# Side-chain replacements in a minibinder against a bacterial transposase

A phenylalanine projects from a helix of the target, a bacterial transposase, beside a β-strand with an open edge. A 66-residue minibinder is modelled across this site. All structures and binding effects described here are computed estimates, and only experiments could confirm them.

Target: MIGDLSRVQKIYLVTGRTAMRKSFDGLMAVIRDNFQLDPFTNAVFLFCGRKHNTMKALYFDRDGFVLLQKRLDNGKFQWPRNSSEVRPLTRQEFRWLMEGLSIDQPRAIQPAKGRDF

Starting binder: MEVKISVEPVNYSEAKGGIPDGLKARIEVDYGGARYAPDVFRFASIEKERLVRKAAAHLIQFIRET

This is the structural model for those sequences.
């Protein structure tokens, strides 16, 4: 989704879980009211469902909105666990997230029990 | 693999029983162990073909990036 079709400059991740039943206007209200961000800006906003297997991406495409949904048949997104924050992502972090990887770690080899250093 | 395409009126304002004020095109596809469903909302008059084409372009790019 980060391509020439949308000319997206920024990627924002909404941490925690979002009710996937929220309407289009409900997601816009979260962006404006909870985070004081402009949903009409040249950016994509990412949300994760409570089952961790569904994500939504919302962005403005100059004359309308695009809402993209990806639902995994198997596996879950490793979405940041803290709630109710907006975190800018790099494009590499976005790729890790879409591949089911954590965005909170370097590519270091981890102990079997955790991802701490 | 199943592809579903729909175009329907939408009520952007959330008012119950409100007059539809836009169009939505949706293309649902299964690919690579996941289901993708881009929705493209248009708030001004637009041809249905153009809206569907836009939705397809976004879908293709979304699959490539994910």

The binder's third strand pairs with the target backbone from Phe65 to Arg71, next to the projecting Phe24. The binder's helix covers target Tyr59, Val66 and Leu68. Each step alters the template, meaning the best binder so far.

## Step 1: arginine 35 to glutamate, aspartate 39 to leucine, phenylalanine 41 to tryptophan

All three original residues pair with the target strand. Arg35 also forms a salt bridge with target Asp73, and Phe41 rests on target Phe24. The result is a predicted loss. The variant has no reliable placement, leaving the cause unresolved.

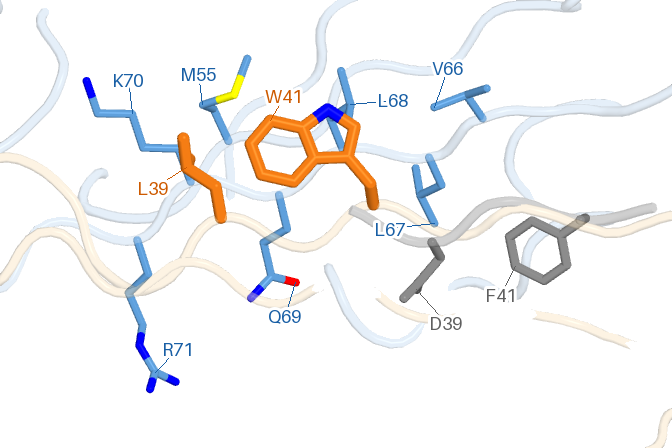
Phenylalanine 41 to tryptophan and aspartate 39 to leucine, overlaid on the template pose near target Val66 and Leu67, with old side chains gray, new ones orange and target residues blue. These views use one predicted model apiece and draw its polar contacts as dashes; the discussion ignores those that don't recur across predictions.

## Step 2: alanine 37 to proline, alanine 57 to isoleucine

Ala37 shares a backbone hydrogen bond with target Gln69, while Ala57 has no lasting target contact. Together the replacements give a predicted loss and an uncertain pose. Proline lacks an amide hydrogen and may interrupt strand pairing, although its effect is not isolated.

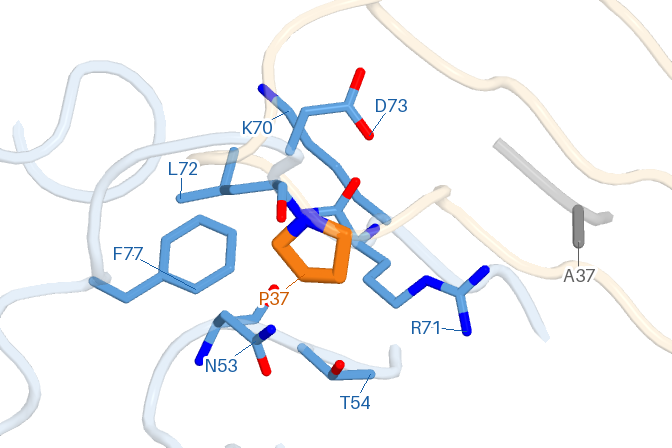
Alanine 37 to proline, overlaid on the template pose near target Lys70 and Arg71.

## Step 3: lysine 54 to histidine

Lys54, on the binder helix, forms salt bridges with target Asp61 and Asp63. Histidine brings a predicted loss. No dependable pose emerges to show whether charge or ring shape is responsible.

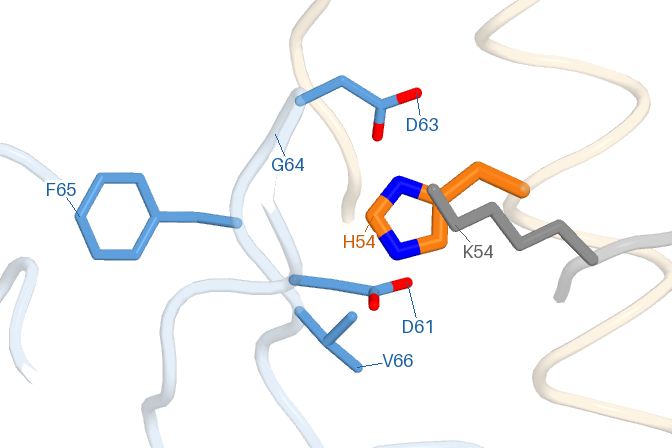
Lysine 54 to histidine, overlaid on the template pose near target Asp61 and Asp63.

## Step 4: arginine 35 to glutamine

Arg35 lies against the similarly charged target Arg71 while reaching Asp73. This replacement also produces a predicted loss. The variant cannot be placed with confidence, so contacts offer no explanation.

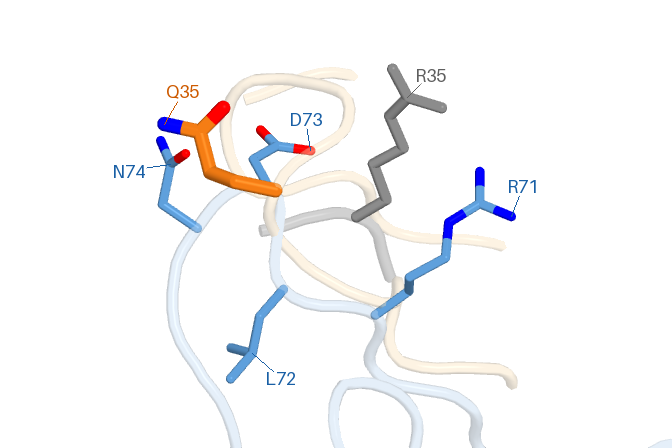
Arginine 35 to glutamine, overlaid on the template pose near target Arg71 and Asp73.

## Step 5: phenylalanine 41 to valine, lysine 54 to arginine, phenylalanine 62 to valine

Phe41 touches target Phe24, Lys54 pairs with target Asp61 and Asp63, and Phe62 covers target Met55, Leu68 and Lys70. A predicted loss follows, without a settled pose. Removing the rings may leave nonpolar surface uncovered.

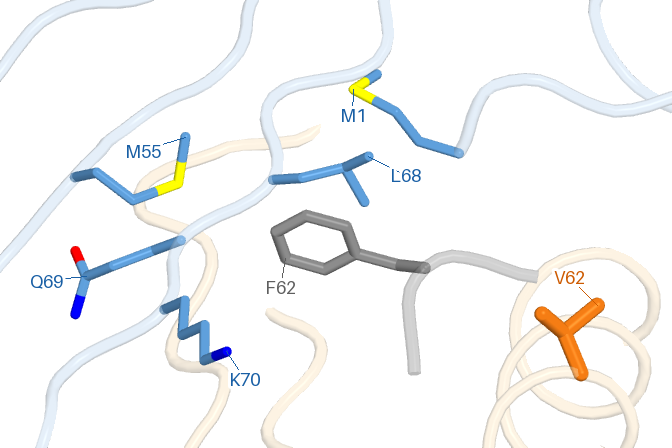
Phenylalanine 62 to valine, overlaid on the template pose near target Met55, Leu68 and Lys70.

## Step 6: glycine 17 to arginine

Gly17 sits in a binder loop with no persistent target contact. Arginine yields a predicted gain and enters the template. It leans on target Asp25, and binder Ile19 now reaches target Phe24, although Lys54 loses its bridge to target Asp61. A positive side chain near an acidic one plausibly helps settle the loop against the target helix.

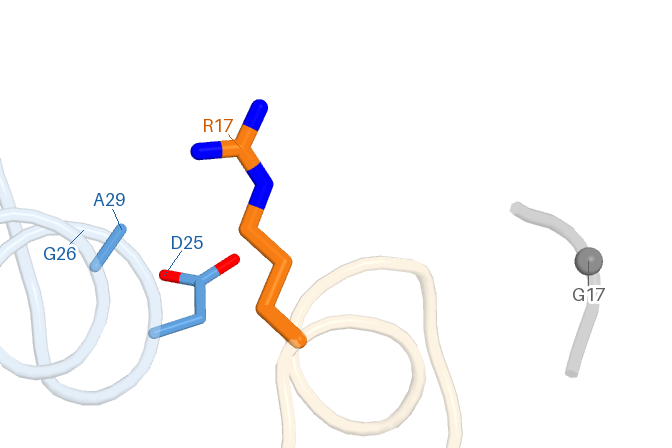
Glycine 17 to arginine near target Asp25, with the old binder overlaid on the new pose.

## Step 7: arginine 35 to glutamate, phenylalanine 41 to leucine

Near opposite ends of the binder strand, Arg35 contacts target Arg71 and Phe41 contacts target Phe24. The predicted loss is large. With no reliable pose, it cannot be assigned to either replacement.

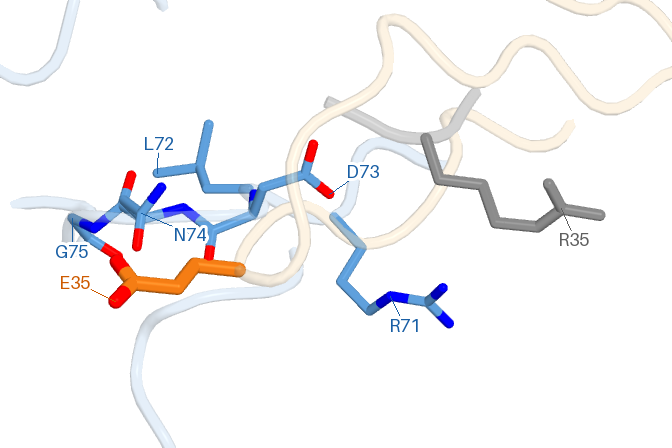
Arginine 35 to glutamate, overlaid on the template pose near target Arg71 and Asp73.

## Step 8: phenylalanine 41 to histidine

Phe41 holds its ring against target Phe24 and its backbone against target Phe65. Histidine alone causes a large predicted loss. The pose is uncertain, but a polar ring probably suits these nonpolar neighbours poorly.

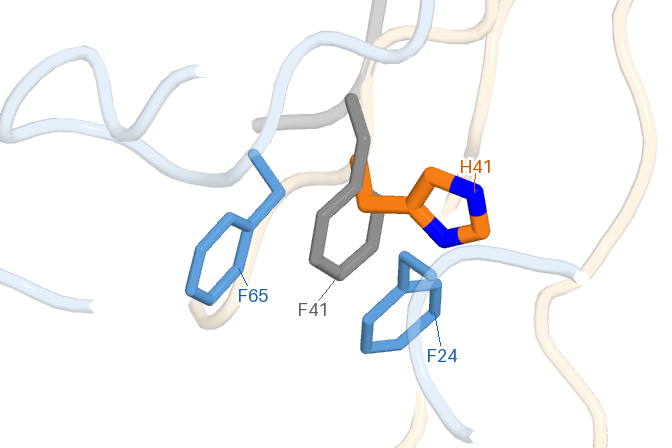
Phenylalanine 41 to histidine beside target Phe24 and Phe65.

## Step 9: arginine 35 to leucine, phenylalanine 41 to leucine

The template still sets Arg35 on target Arg71 and Phe41 on target Phe24. The leucine pair gives a large predicted loss and no trustworthy placement. Leu41 is shared with step 7, but so is the removal of Arg35, and either could contribute.

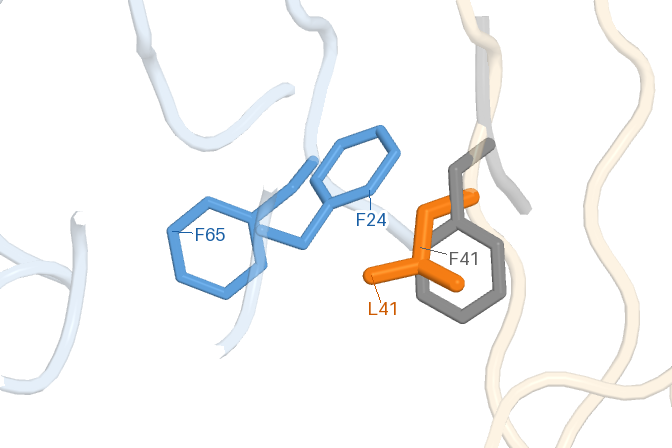
Phenylalanine 41 to leucine beside target Phe24 and Phe65.

## Step 10: proline 38 to valine

Pro38, midway along the pairing strand, only grazes target Leu67, Leu68 and Gln69. Valine delivers a large predicted gain and is carried forward. It packs against target Leu68, while binder Phe43 gains contact with target Phe24. The likely benefit is a more regular strand, since proline restricts the backbone and cannot donate a hydrogen bond within a sheet.

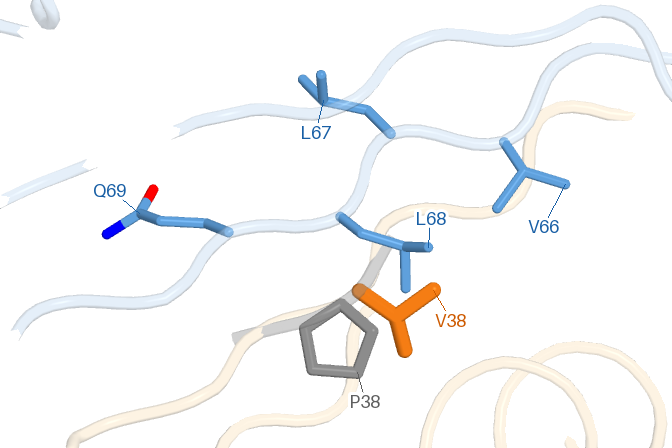
Proline 38 to valine beside target Leu67, Leu68 and Gln69.

## Step 11: tyrosine 12 to arginine, aspartate 39 to asparagine, glutamine 61 to glutamate

Tyr12 lies on target Phe24 and Asp25, Asp39 pairs with target Leu67, and Gln61 brushes target Met1. The combination is a predicted loss. Asn39 keeps the backbone bond and Glu61 meets target Gly3, but Arg12 makes no steady contact and Phe43 leaves target Phe24. Reduced cover of that ring may be the cause.

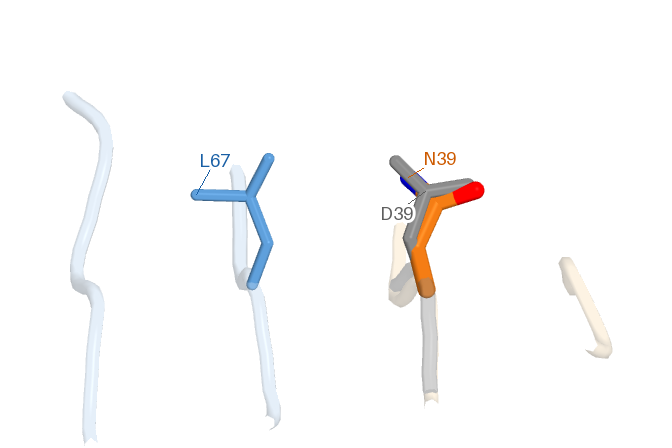
Aspartate 39 to asparagine beside target Leu67.

## Step 12: lysine 54 to glutamate

In this template, Lys54 makes only glancing contact with target Asp63. The prediction is essentially unchanged, and lysine stays. Glu54 has no steady target partner, and the bonds from binder Arg42 to target Asp63 and from binder His58 to target Asp61 disappear. These polar contacts appear to contribute little here.

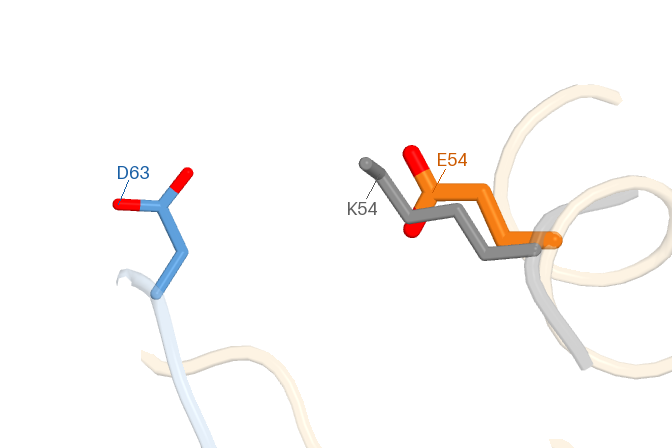
Lysine 54 to glutamate near target Asp63.

## Step 13: valine 38 to alanine

Val38 rests against target Leu68. Alanine brings neither a predicted gain nor a loss, so valine is retained. Ala38 merely skims target Leu67 and Leu68, suggesting that step 10 owes more to removing proline than to valine's packing.

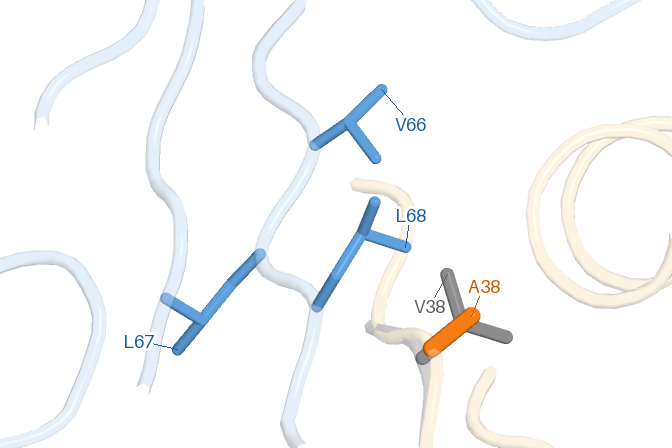
Valine 38 to alanine beside target Leu67 and Leu68.

## Step 14: tyrosine 12 to arginine, isoleucine 19 to phenylalanine, aspartate 39 to tyrosine

Tyr12 and Ile19 both touch target Phe24 and Asp25, with Ile19 also reaching target Met28. Asp39 pairs with target Leu67. The variant shows a predicted loss, even though Phe19 meets target Phe24 and Phe65 and Tyr39 adds packing on Leu67. As in step 11, Arg12 is disengaged and Phe43 leaves target Phe24, which implicates the removal of Tyr12 without isolating it.

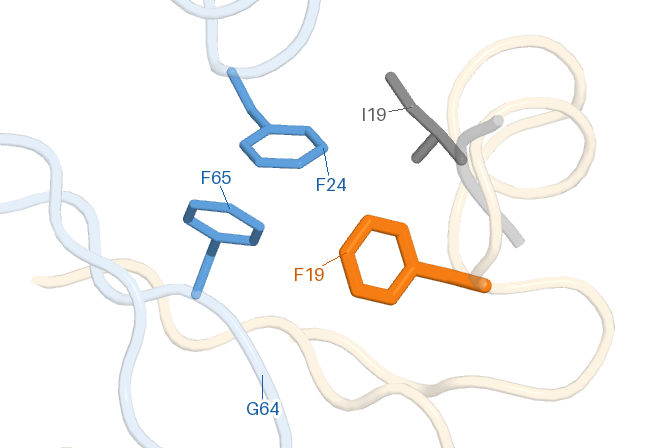
Isoleucine 19 to phenylalanine near target Phe24 and Phe65, with the old binder overlaid on the new pose.

## Step 15: arginine 35 to phenylalanine, phenylalanine 41 to leucine, phenylalanine 43 to proline

Arg35 adjoins target Arg71, while Phe41 and Phe43 both contact target Phe24 and Phe65. The outcome is a predicted gain, and all three replacements join the template. Phe35 packs against Arg71 without charge repulsion, a possible source of the benefit. Leu41 preserves the Phe24 contact and backbone bond, Pro43 only brushes target Asp63, and binder Lys24 and Asp39 now also touch target Phe24. Leucine is thus acceptable at position 41 in this setting, despite steps 7 and 9.

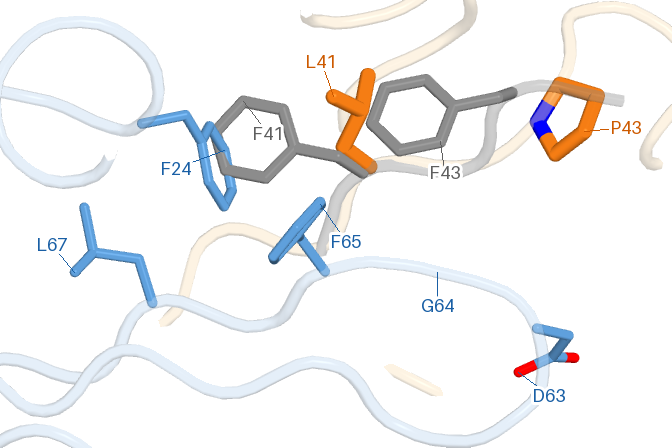
Phenylalanine 41 to leucine and phenylalanine 43 to proline near target Phe24, Asp63 and Phe65.

## Step 16: lysine 54 to glutamate

Lys54 now forms a salt bridge with target Asp63. Reversing its charge leaves predicted binding about level, and the template stands. Glu54 pairs with target Arg62 instead, while Tyr12 loses its contacts with target Phe24 and Asp25. The target loop at Arg62 and Asp63 seems to offer a partner for either charge.

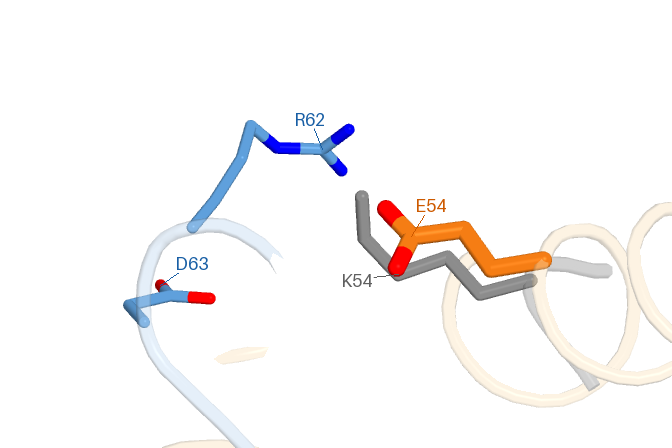
Lysine 54 to glutamate near target Arg62 and Asp63.

## Step 17: tyrosine 36 to tryptophan, histidine 58 to methionine, phenylalanine 62 to serine

Tyr36 lies on target Lys70, His58 hydrogen-bonds to target Tyr59, and Phe62 spans a patch including target Ile2, Met55 and Leu68. Replacing them leads to a predicted loss. Trp36 keeps its contact, but Met58 touches only target Val66 and Ser62 only Leu68. Thinner contact along the binder helix is the likely reason.

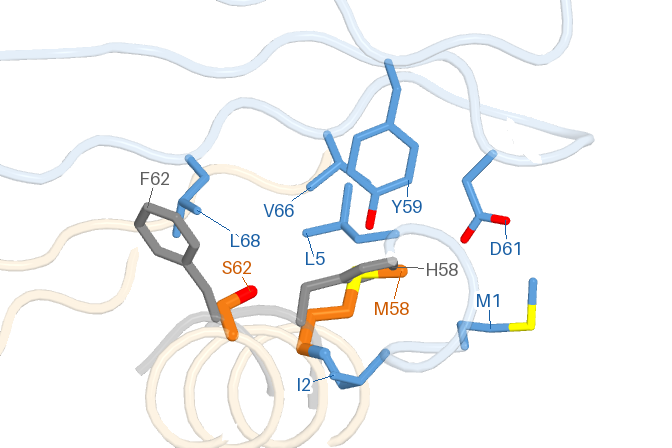
Histidine 58 to methionine and phenylalanine 62 to serine near target Tyr59, Val66 and Leu68.

## Step 18: tyrosine 12 to lysine, phenylalanine 35 to glutamate, glutamate 65 to leucine

Tyr12 covers target Phe24 and Asp25, Phe35 meets target Arg71, and Glu65 hydrogen-bonds to the backbone of target Met1 and Ile2. A predicted loss results. Glu35 gains a salt bridge to Arg71 but sits near the negative target Asp73. Lys12 disengages, and Leu65 trades the hydrogen bonds for packing on target Ile2 and Phe94. Any of these costs could outweigh the new bridge.

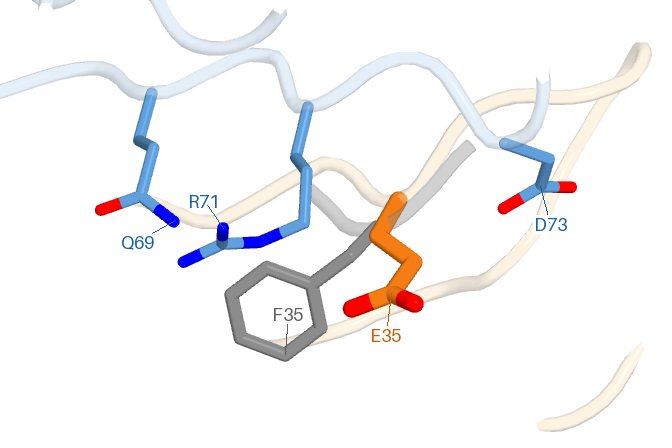
Phenylalanine 35 to glutamate beside target Arg71 and Asp73.

## Step 19: lysine 16 to leucine, threonine 66 to aspartate

Lys16 has no stable target contact. The terminal Thr66 touches target Phe94 and Met98, and its backbone bonds to target Lys70. This pair gives a predicted gain and is kept. Asp66 forms a salt bridge with Lys70. Leu16 stays clear of the target, but its loop changes partners: Glu14 pairs with target Arg32, and Ala15 takes over from Ile19 on target Met28. Either region may account for the gain.

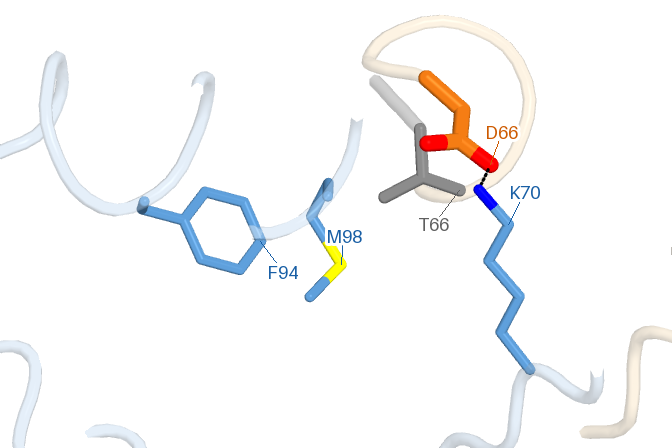
Threonine 66 to aspartate near target Lys70, Phe94 and Met98.

## The resulting design and the target's preferences

The step 19 variant is the best overall, with a confidently modelled interface and a large predicted gain over the start. It carries Leu16, Arg17, Phe35, Val38, Leu41, Pro43 and Asp66.

Final binder: MEVKISVEPVNYSEALRGIPDGLKARIEVDYGGAFYAVDVLRPASIEKERLVRKAAAHLIQFIRED

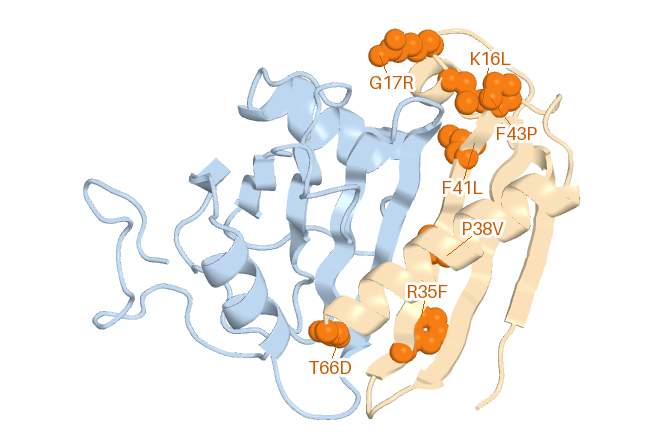
The final complex, with the target pale blue, the binder pale orange and side chains that differ from the start as orange spheres.

The predictions favor a regular binder strand whose positions 35, 37, 39 and 41 pair with target Arg71, Gln69, Leu67 and Phe65. Proline is best avoided within this stretch, although it is accepted at 43. Valine and alanine serve about equally at 38. Position 35 accommodates phenylalanine against target Arg71, whereas glutamate there appears only in combinations with predicted losses.

Around target Phe24, the models favor nonpolar cover: phenylalanine or, depending on context, leucine at binder position 41, but not histidine. They also favor tyrosine at 12, since every combination placing a positive residue there fares worse. Arginine is preferred to glycine at 17, although its partner shifts from target Asp25 to Phe40 in the final model.

On the binder helix, the predictions support keeping His58 against target Tyr59 and a large nonpolar residue at 62 over target Leu68, though neither is tested alone. A terminal aspartate appears to suit target Lys70. Binder position 54 accepts lysine or glutamate in the later templates, while histidine is disfavored in the starting design.